Exploring a minibinder for arrestin domain-containing protein 3

The target is arrestin domain-containing protein 3 from an arachnid: MGKLRVFEIVFDNGKSVYNPSELVNGKCIVDLRGDMKMKTLRILMRGVAKVHWTESRSTGNRLGAYTEHYNAEIEYFLKRQVLFGSETGDGREVLTEGRHEFHFSFQLPSGGISTSFEGKYGSIRYWLKAEMEKPWTFNHKAKKHLL

The starting minibinder is: QRRYRVLRPRILPPERDRNGELIVIIVAEAELLDGSRPDRPVEVEFTVQDRRGRTDPVKAIATPHGSRYVAAGLIISDAENITEVLTVTVRDRQ

Predicted starting complex, target first:
Amino acid sequence: MGKLRVFEIVFDNGKSVYNPSELVNGKCIVDLRGDMKMKTLRILMRGVAKVHWTESRSTGNRLGAYTEHYNAEIEYFLKRQVLFGSETGDGREVLTEGRHEFHFSFQLPSGGISTSFEGKYGSIRYWLKAEMEKPWTFNHKAKKHLL
Amino acid sequence: QRRYRVLRPRILPPERDRNGELIVIIVAEAELLDGSRPDRPVEVEFTVQDRRGRTDPVKAIATPHGSRYVAAGLIISDAENITEVLTVTVRDRQ
Repeated sequence: MGKLRVFEIVFDNGKSVYNPSELVNGKCIVDLRGDMKMKTLRILMRGVAKVHWTESRSTGNRLGAYTEHYNAEIEYFLKRQVLFGSETGDGREVLTEGRHEFHFSFQLPSGGISTSFEGKYGSIRYWLKAEMEKPWTFNHKAKKHLL
Repeated sequence: QRRYRVLRPRILPPERDRNGELIVIIVAEAELLDGSRPDRPVEVEFTVQDRRGRTDPVKAIATPHGSRYVAAGLIISDAENITEVLTVTVRDRQ
């Protein structure tokens, strides 16, 4: 039972597949039943590769081999945009009742990125996340993957 | 700048994305020459050899893993030409 009726991210023209160097344009839709106090509404776009691998190792002090597990994370990019309010504000902003559309535009890197991917040793994922940061209570989040 | 020994640079078995395009994953470990334990992420730069010459450097961040740093990089463009990891350099972050 909250004031939040709709909180979602949509891409312009329904586009979900993007190429390097393209602009990712869209809007964050917020529809409220009543006024809502918040510090900020922000959106970020993140591209991350995760790598997991194993190696058989022998110890100088032990017989036989053992399997060691390794993890690494590779951040391709992180972009951030404030849609309403301020990251440094005191929580005095009020988003009024009704439907709001907050436009965003993020520039994808010019190269070195792939489609999203789930493999044996690695994964590559891209997503947008919108977050309402509220004073003295939990935040609302919306997430949308892109390809 | 601290001094590092690089260990076991290599290419993992190949992977392919949804379109069948090759993804090459390169990995390495490092340790501090003074024997101290890793305490914070450090910068790593791989140089790879291909069939036609050197490729551009691949930058990564190495993170603590026990007594060593570990790093991974991905090569997507021209991945089919990559044959081996040629060098790995490690630098403290600014």

All structures and outcomes here are computational predictions, and none has been checked in the lab.

What does Gly73Thr do to the starting binder? The modelled interaction gets stronger, and this variant becomes the running best. Position 73 lies in the binder's sixth strand and only grazes the target's Ile74, whether it holds glycine or threonine. Elsewhere, the binder's Arg10 gains a hydrogen bond to the backbone of the target's Thr54, while some packing is lost. The contacts offer no clear explanation.

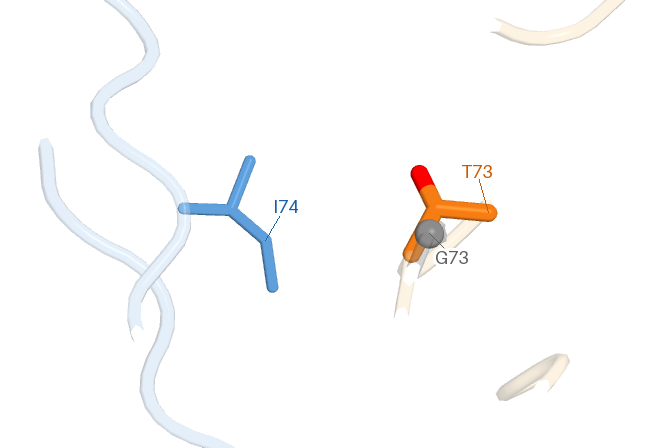
Gly73Thr beside the target's Ile74, with the old side chain in gray, the new one in orange and target residues in blue. Dashes in these pictures mark polar contacts in a single prediction; some don't hold up in repeat predictions, and the text doesn't count them.

How does Glu15Ala, in the binder's second strand, fare? It weakens the modelled interaction. The glutamate lies against the target's Phe117, Gly119 and Lys120 and hydrogen bonds to the backbone of Lys120 and Tyr121. Alanine keeps only the Phe117 contact, suggesting that this target loop suits a longer side chain with a polar tip.

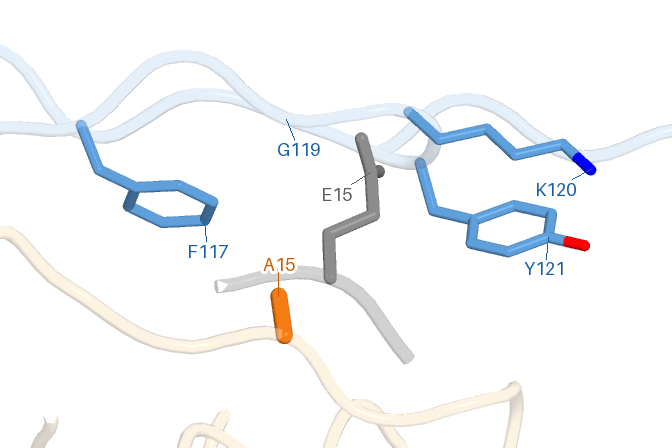
Glu15Ala with the target's Phe117, Gly119, Lys120 and Tyr121.

What happens with Arg10Glu + Ala72Ile? The modelled interaction gets weaker. In a binder loop, Arg10 forms a salt bridge with the target's Glu55, and glutamate replaces that attraction with a like charge. In the sixth strand, isoleucine reaches more target residues than alanine, including Ala49 and Ile74, but leaves Trp53, and the pose shifts. Either repulsion or added bulk could be responsible.

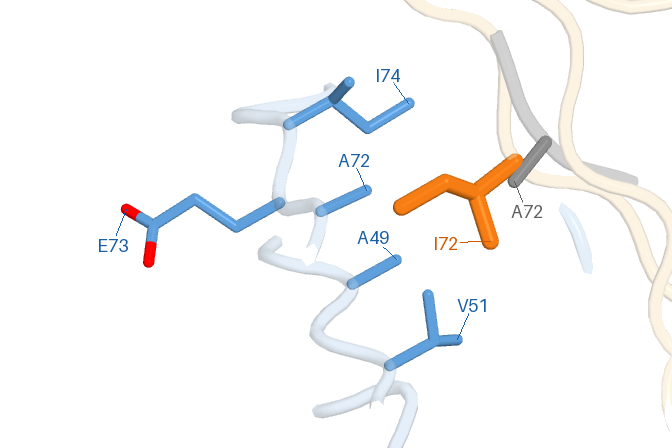
Ala72Ile with the target's Ala49, Val51, Ala72, Glu73 and Ile74, the old binder laid onto the new pose.

And Glu15Trp + Val27Leu? Here the modelled interaction becomes much weaker, and the binder has no reliable predicted placement. Tryptophan removes the carboxylate that bonds to the target's loop backbone, while leucine enlarges a third-strand residue that rests on the target's Trp53. Crowding is plausible at either site, but there are no trustworthy new contacts to inspect.

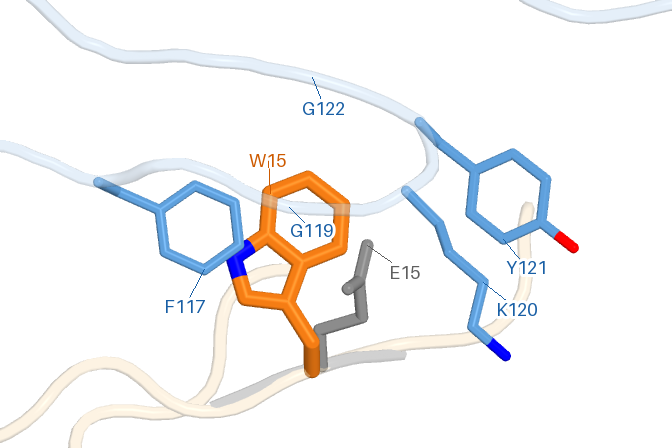
Glu15Trp laid onto the earlier design's pose, with the target's Phe117, Gly119, Lys120, Tyr121 and Gly122.

Where does Pro13Phe + His65Asn lead? To a far weaker modelled interaction. Phenylalanine still meets the target's Tyr121, though the binder loop loses proline's rigidity. In the fifth strand, His65 hydrogen bonds to the target's Glu68 and packs against Tyr70, whereas asparagine only brushes Tyr70 and Asn71. Both changes could contribute.

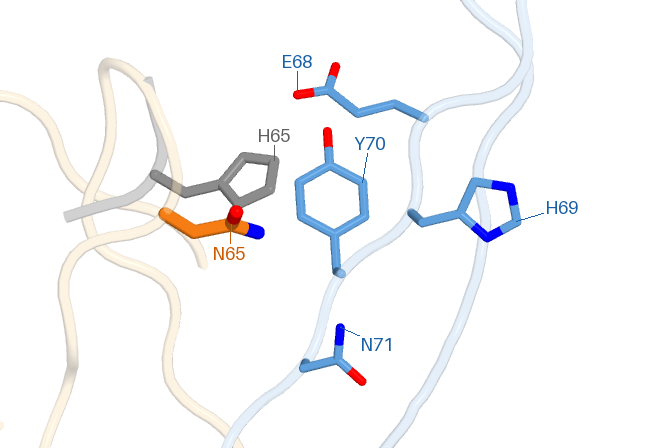
His65Asn with the target's Glu68, His69, Tyr70 and Asn71.

What about Glu15His + Asp17Gln, both in the second strand? The modelled interaction weakens sharply. Histidine packs on the target's Tyr121 without the glutamate's backbone hydrogen bonds, and glutamine gives up the aspartate's bonds to the target's Ser114 and Thr115. The pose shifts, perhaps because the strand loses its polar anchors together.

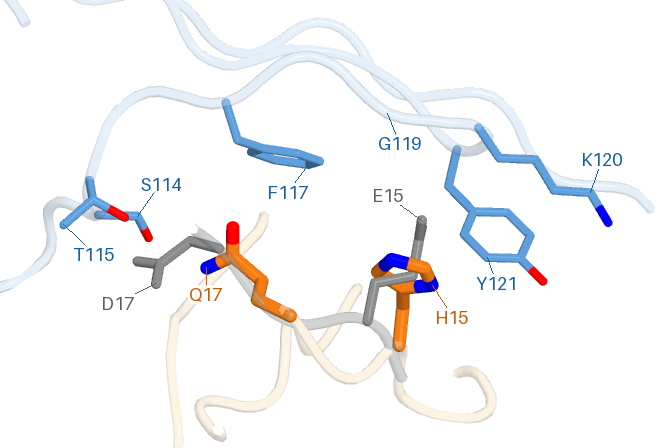
Glu15His + Asp17Gln with the target's Ser114, Thr115, Phe117, Gly119, Lys120 and Tyr121.

How does Glu15Ser + Pro38Ala + His65Arg + Ala79Glu compare with the running best? Its modelled interaction is weaker. Arg65 keeps the packing on the target's Tyr70, forms a salt bridge with Glu68 and bonds to the His69 backbone. Binder loop positions 38 and 79 make no lasting target contact. Ser15, like alanine earlier, retains only the target's Phe117, making it the likeliest cause, though the substitutions are not separated.

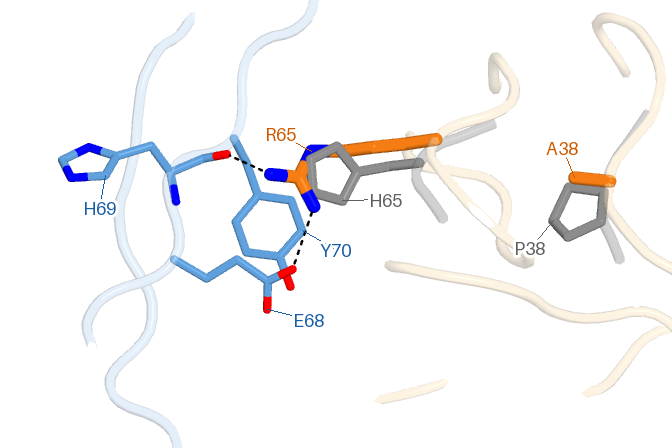
His65Arg and Pro38Ala, shown with the target's Glu68, His69 and Tyr70.

What comes of Leu12Phe + Glu29Thr + Arg68Val + Ala72Ser? The modelled interaction stays about the same. Phenylalanine preserves leucine's packing on the target's Trp53 and Tyr121, and serine still meets Val51 but leaves Trp53. Threonine loses the glutamate's salt bridge with the target's Arg57 and its contacts with Tyr70. However, like charges also disappear: binder Glu29 near target Glu55, and binder Arg68 near target Arg57. Gains and losses may cancel.

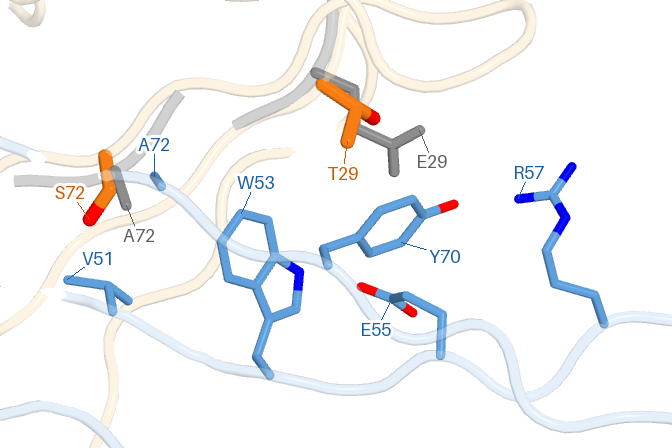
Ala72Ser and Glu29Thr with the target's Val51, Trp53, Glu55, Arg57, Tyr70 and Ala72.

Does Ile76Pro make a difference? The modelled interaction is essentially unchanged, and the Gly73Thr variant remains the running best. Proline often disrupts strands, but at this sixth-strand position it packs against the target's Ser114 as isoleucine does. The site seems undemanding.

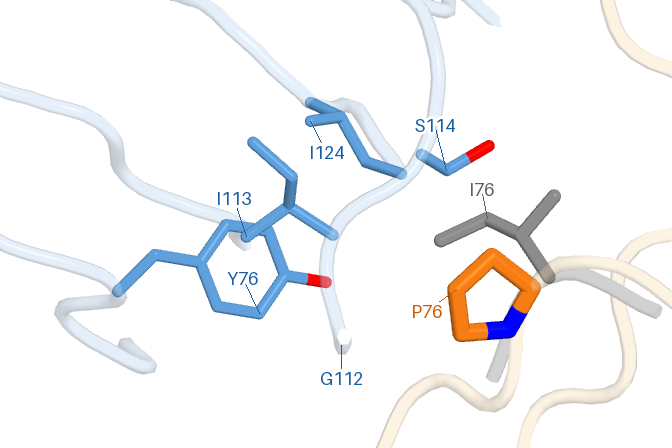
Ile76Pro with the target's Tyr76, Gly112, Ile113, Ser114 and Ile124.

What is the effect of Glu29Arg + Ile76Val? The modelled interaction strengthens, and both substitutions carry forward. In the binder's third strand, arginine trades the salt bridge with the target's Arg57 for one with Glu55, packs against that glutamate and keeps the packing and hydrogen bond with Tyr70. Valine makes only light contact with the target's Ser114. Given the tolerance at position 76, arginine is the likelier contributor, although it is not tested alone.

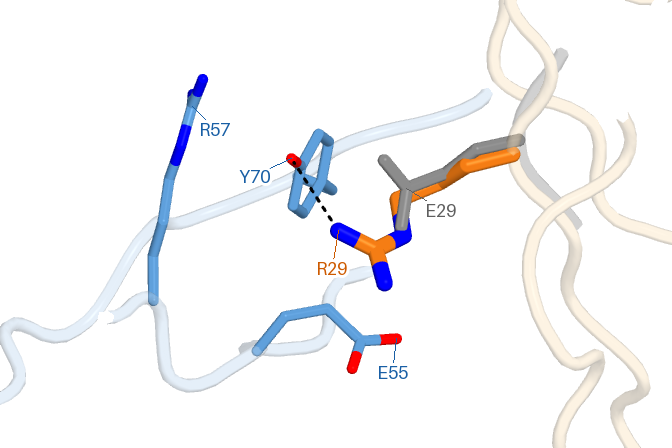
Glu29Arg with the target's Glu55, Arg57 and Tyr70.

What if Thr73Gly restores the original residue? There is no appreciable change in the modelled interaction, so the running best keeps its threonine. Both residues just skim the target's Ile74. Whatever threonine offered earlier seems dispensable in this background.

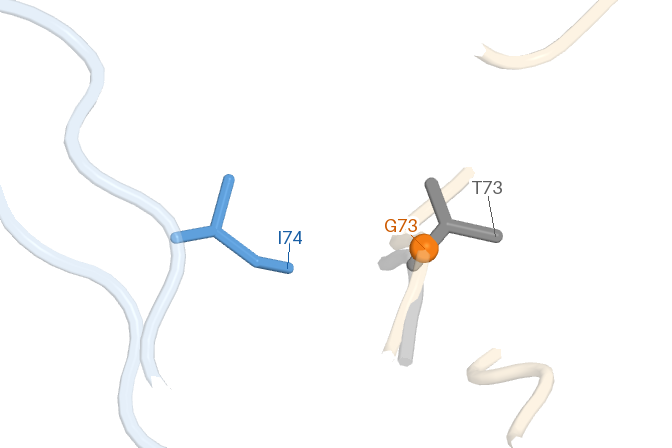
Thr73Gly beside the target's Ile74.

How does the binder respond to Glu15Gln + Arg18Lys + Ile23Leu + Leu74Phe? With a weaker modelled interaction. Glutamine keeps the bond to the target's Lys120 backbone but loses packing on Gly119 and Lys120. Lysine gives up arginine's packing on the target's Thr115, while Leu23 still meets Phe117. Phe74 spreads from the target's Ile124 to Ala49, Val51, Ile74 and Phe117. Those extra contacts do not bring a net gain, and no single substitution can be blamed.

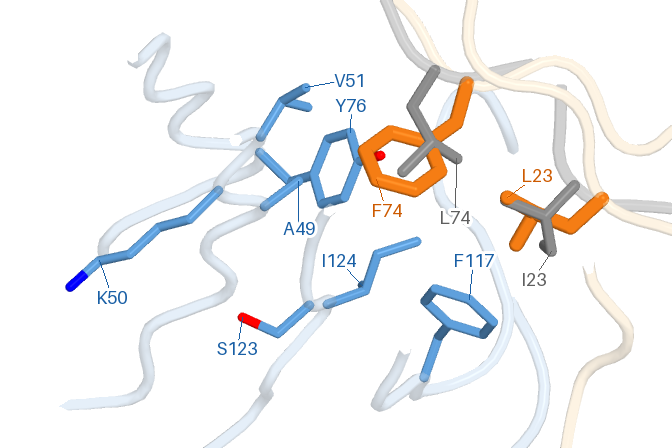
Leu74Phe and Ile23Leu with the target's Ala49, Val51, Phe117 and Ile124 among the surrounding residues.

What follows from Asp17Asn + Tyr69Trp + Thr73Gly + Ala79Gly? The modelled interaction gets stronger, making this the running best. Asparagine hydrogen bonds to the target's Ser114, where aspartate in this background only brushes Thr115 and Phe117. Binder positions 69 and 79 have no persistent target contact, and Thr73Gly alone was neutral. The new bond is a plausible explanation, though indirect effects remain possible. Notably, the gain comes even as Arg29 loses its salt bridge with the target's Glu55.

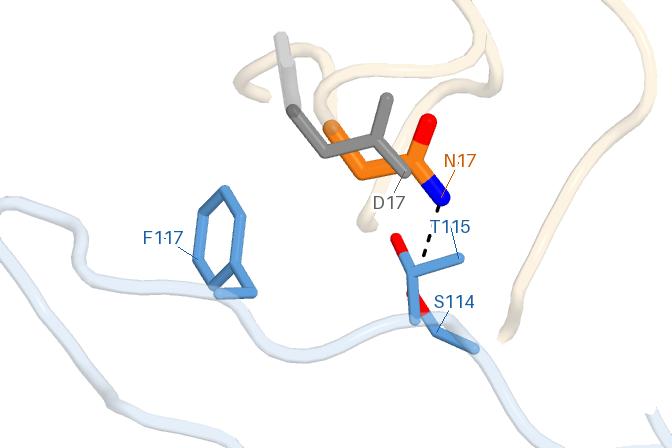
Asp17Asn with the target's Ser114, Thr115 and Phe117.

And Arg10Ile + Gly73Pro? The modelled interaction weakens. Isoleucine can reproduce neither arginine's salt bridge with the target's Glu55 nor its bond to the Thr54 backbone. Proline still only grazes the target's Ile74 but may distort the binder's strand. Arg29 regains its bridge to the target's Glu55 while losing contact with Tyr70. Either substitution could matter.

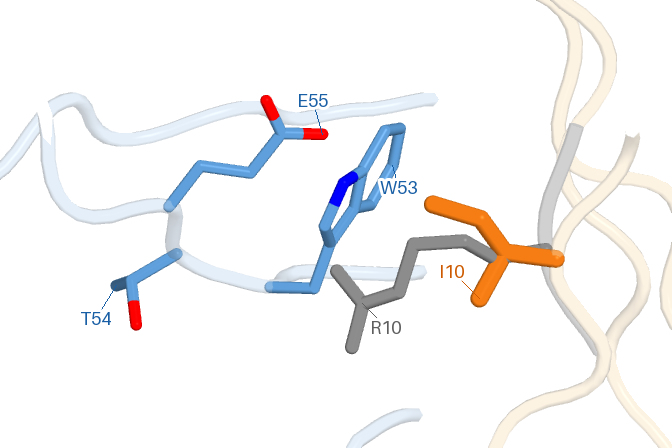
Arg10Ile with the target's Trp53, Thr54 and Glu55.

What does Leu12Glu do on its own? It makes the modelled interaction weaker. From its binder loop, leucine packs on the target's Trp53 and Tyr121, while glutamate keeps only Tyr121. A charged group probably suits this aromatic surface poorly, consistent with phenylalanine preserving both contacts earlier.

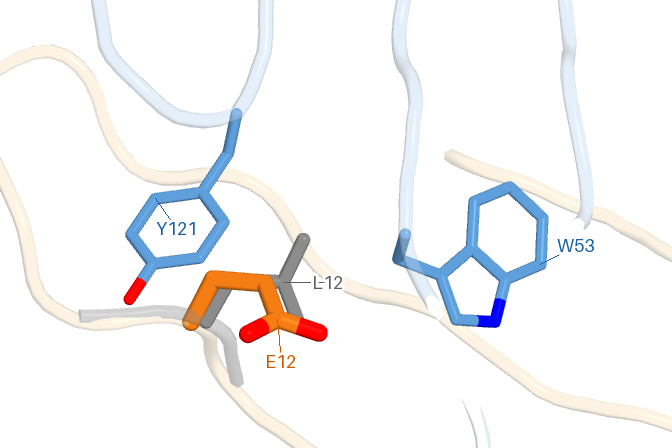
Leu12Glu with the target's Trp53 and Tyr121.

The best design overall carries Asp17Asn + Glu29Arg + Tyr69Trp + Ile76Val + Ala79Gly, with position 73 back at glycine. Its modelled interaction is much stronger than the starting binder's, and its interface is predicted with confidence.

Its sequence is: QRRYRVLRPRILPPERNRNGELIVIIVARAELLDGSRPDRPVEVEFTVQDRRGRTDPVKAIATPHGSRWVAAGLIVSDGENITEVLTVTVRDRQ

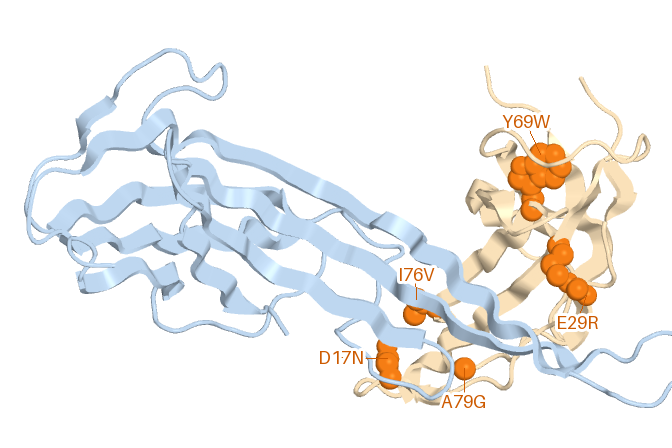
The whole final complex, with the target in pale blue, the binder in pale orange and side chains that differ from the start as orange spheres.

For this target, the predictions favor a nonpolar core. The binder's Leu12, Pro13, Ile23, Ile25, Val27, Val70, Ala72 and Leu74 cover the target's Val51, Trp53, Tyr70, Phe117, Tyr121 and Ile124. Charge at binder position 12 is best avoided, and variants with more bulk at 27, 72 or 74 all fare worse, though always alongside other substitutions.

Around that core, the predictions favor glutamate at binder position 15 to bond with the target's Lys120 backbone, since every variant replacing it has a weaker modelled interaction. With less certainty, they favor asparagine at 17 for the target's Ser114, arginine at 18 for Thr115 and Ser116, arginine at 10 for Thr54 and Glu55, arginine at 29 for Glu55 and Tyr70, and a side chain at 65, such as histidine, that can pack on Tyr70. Binder position 76 looks tolerant, and 73 accepts glycine or threonine. Preserving the polar anchors appears more useful than simply adding contacts.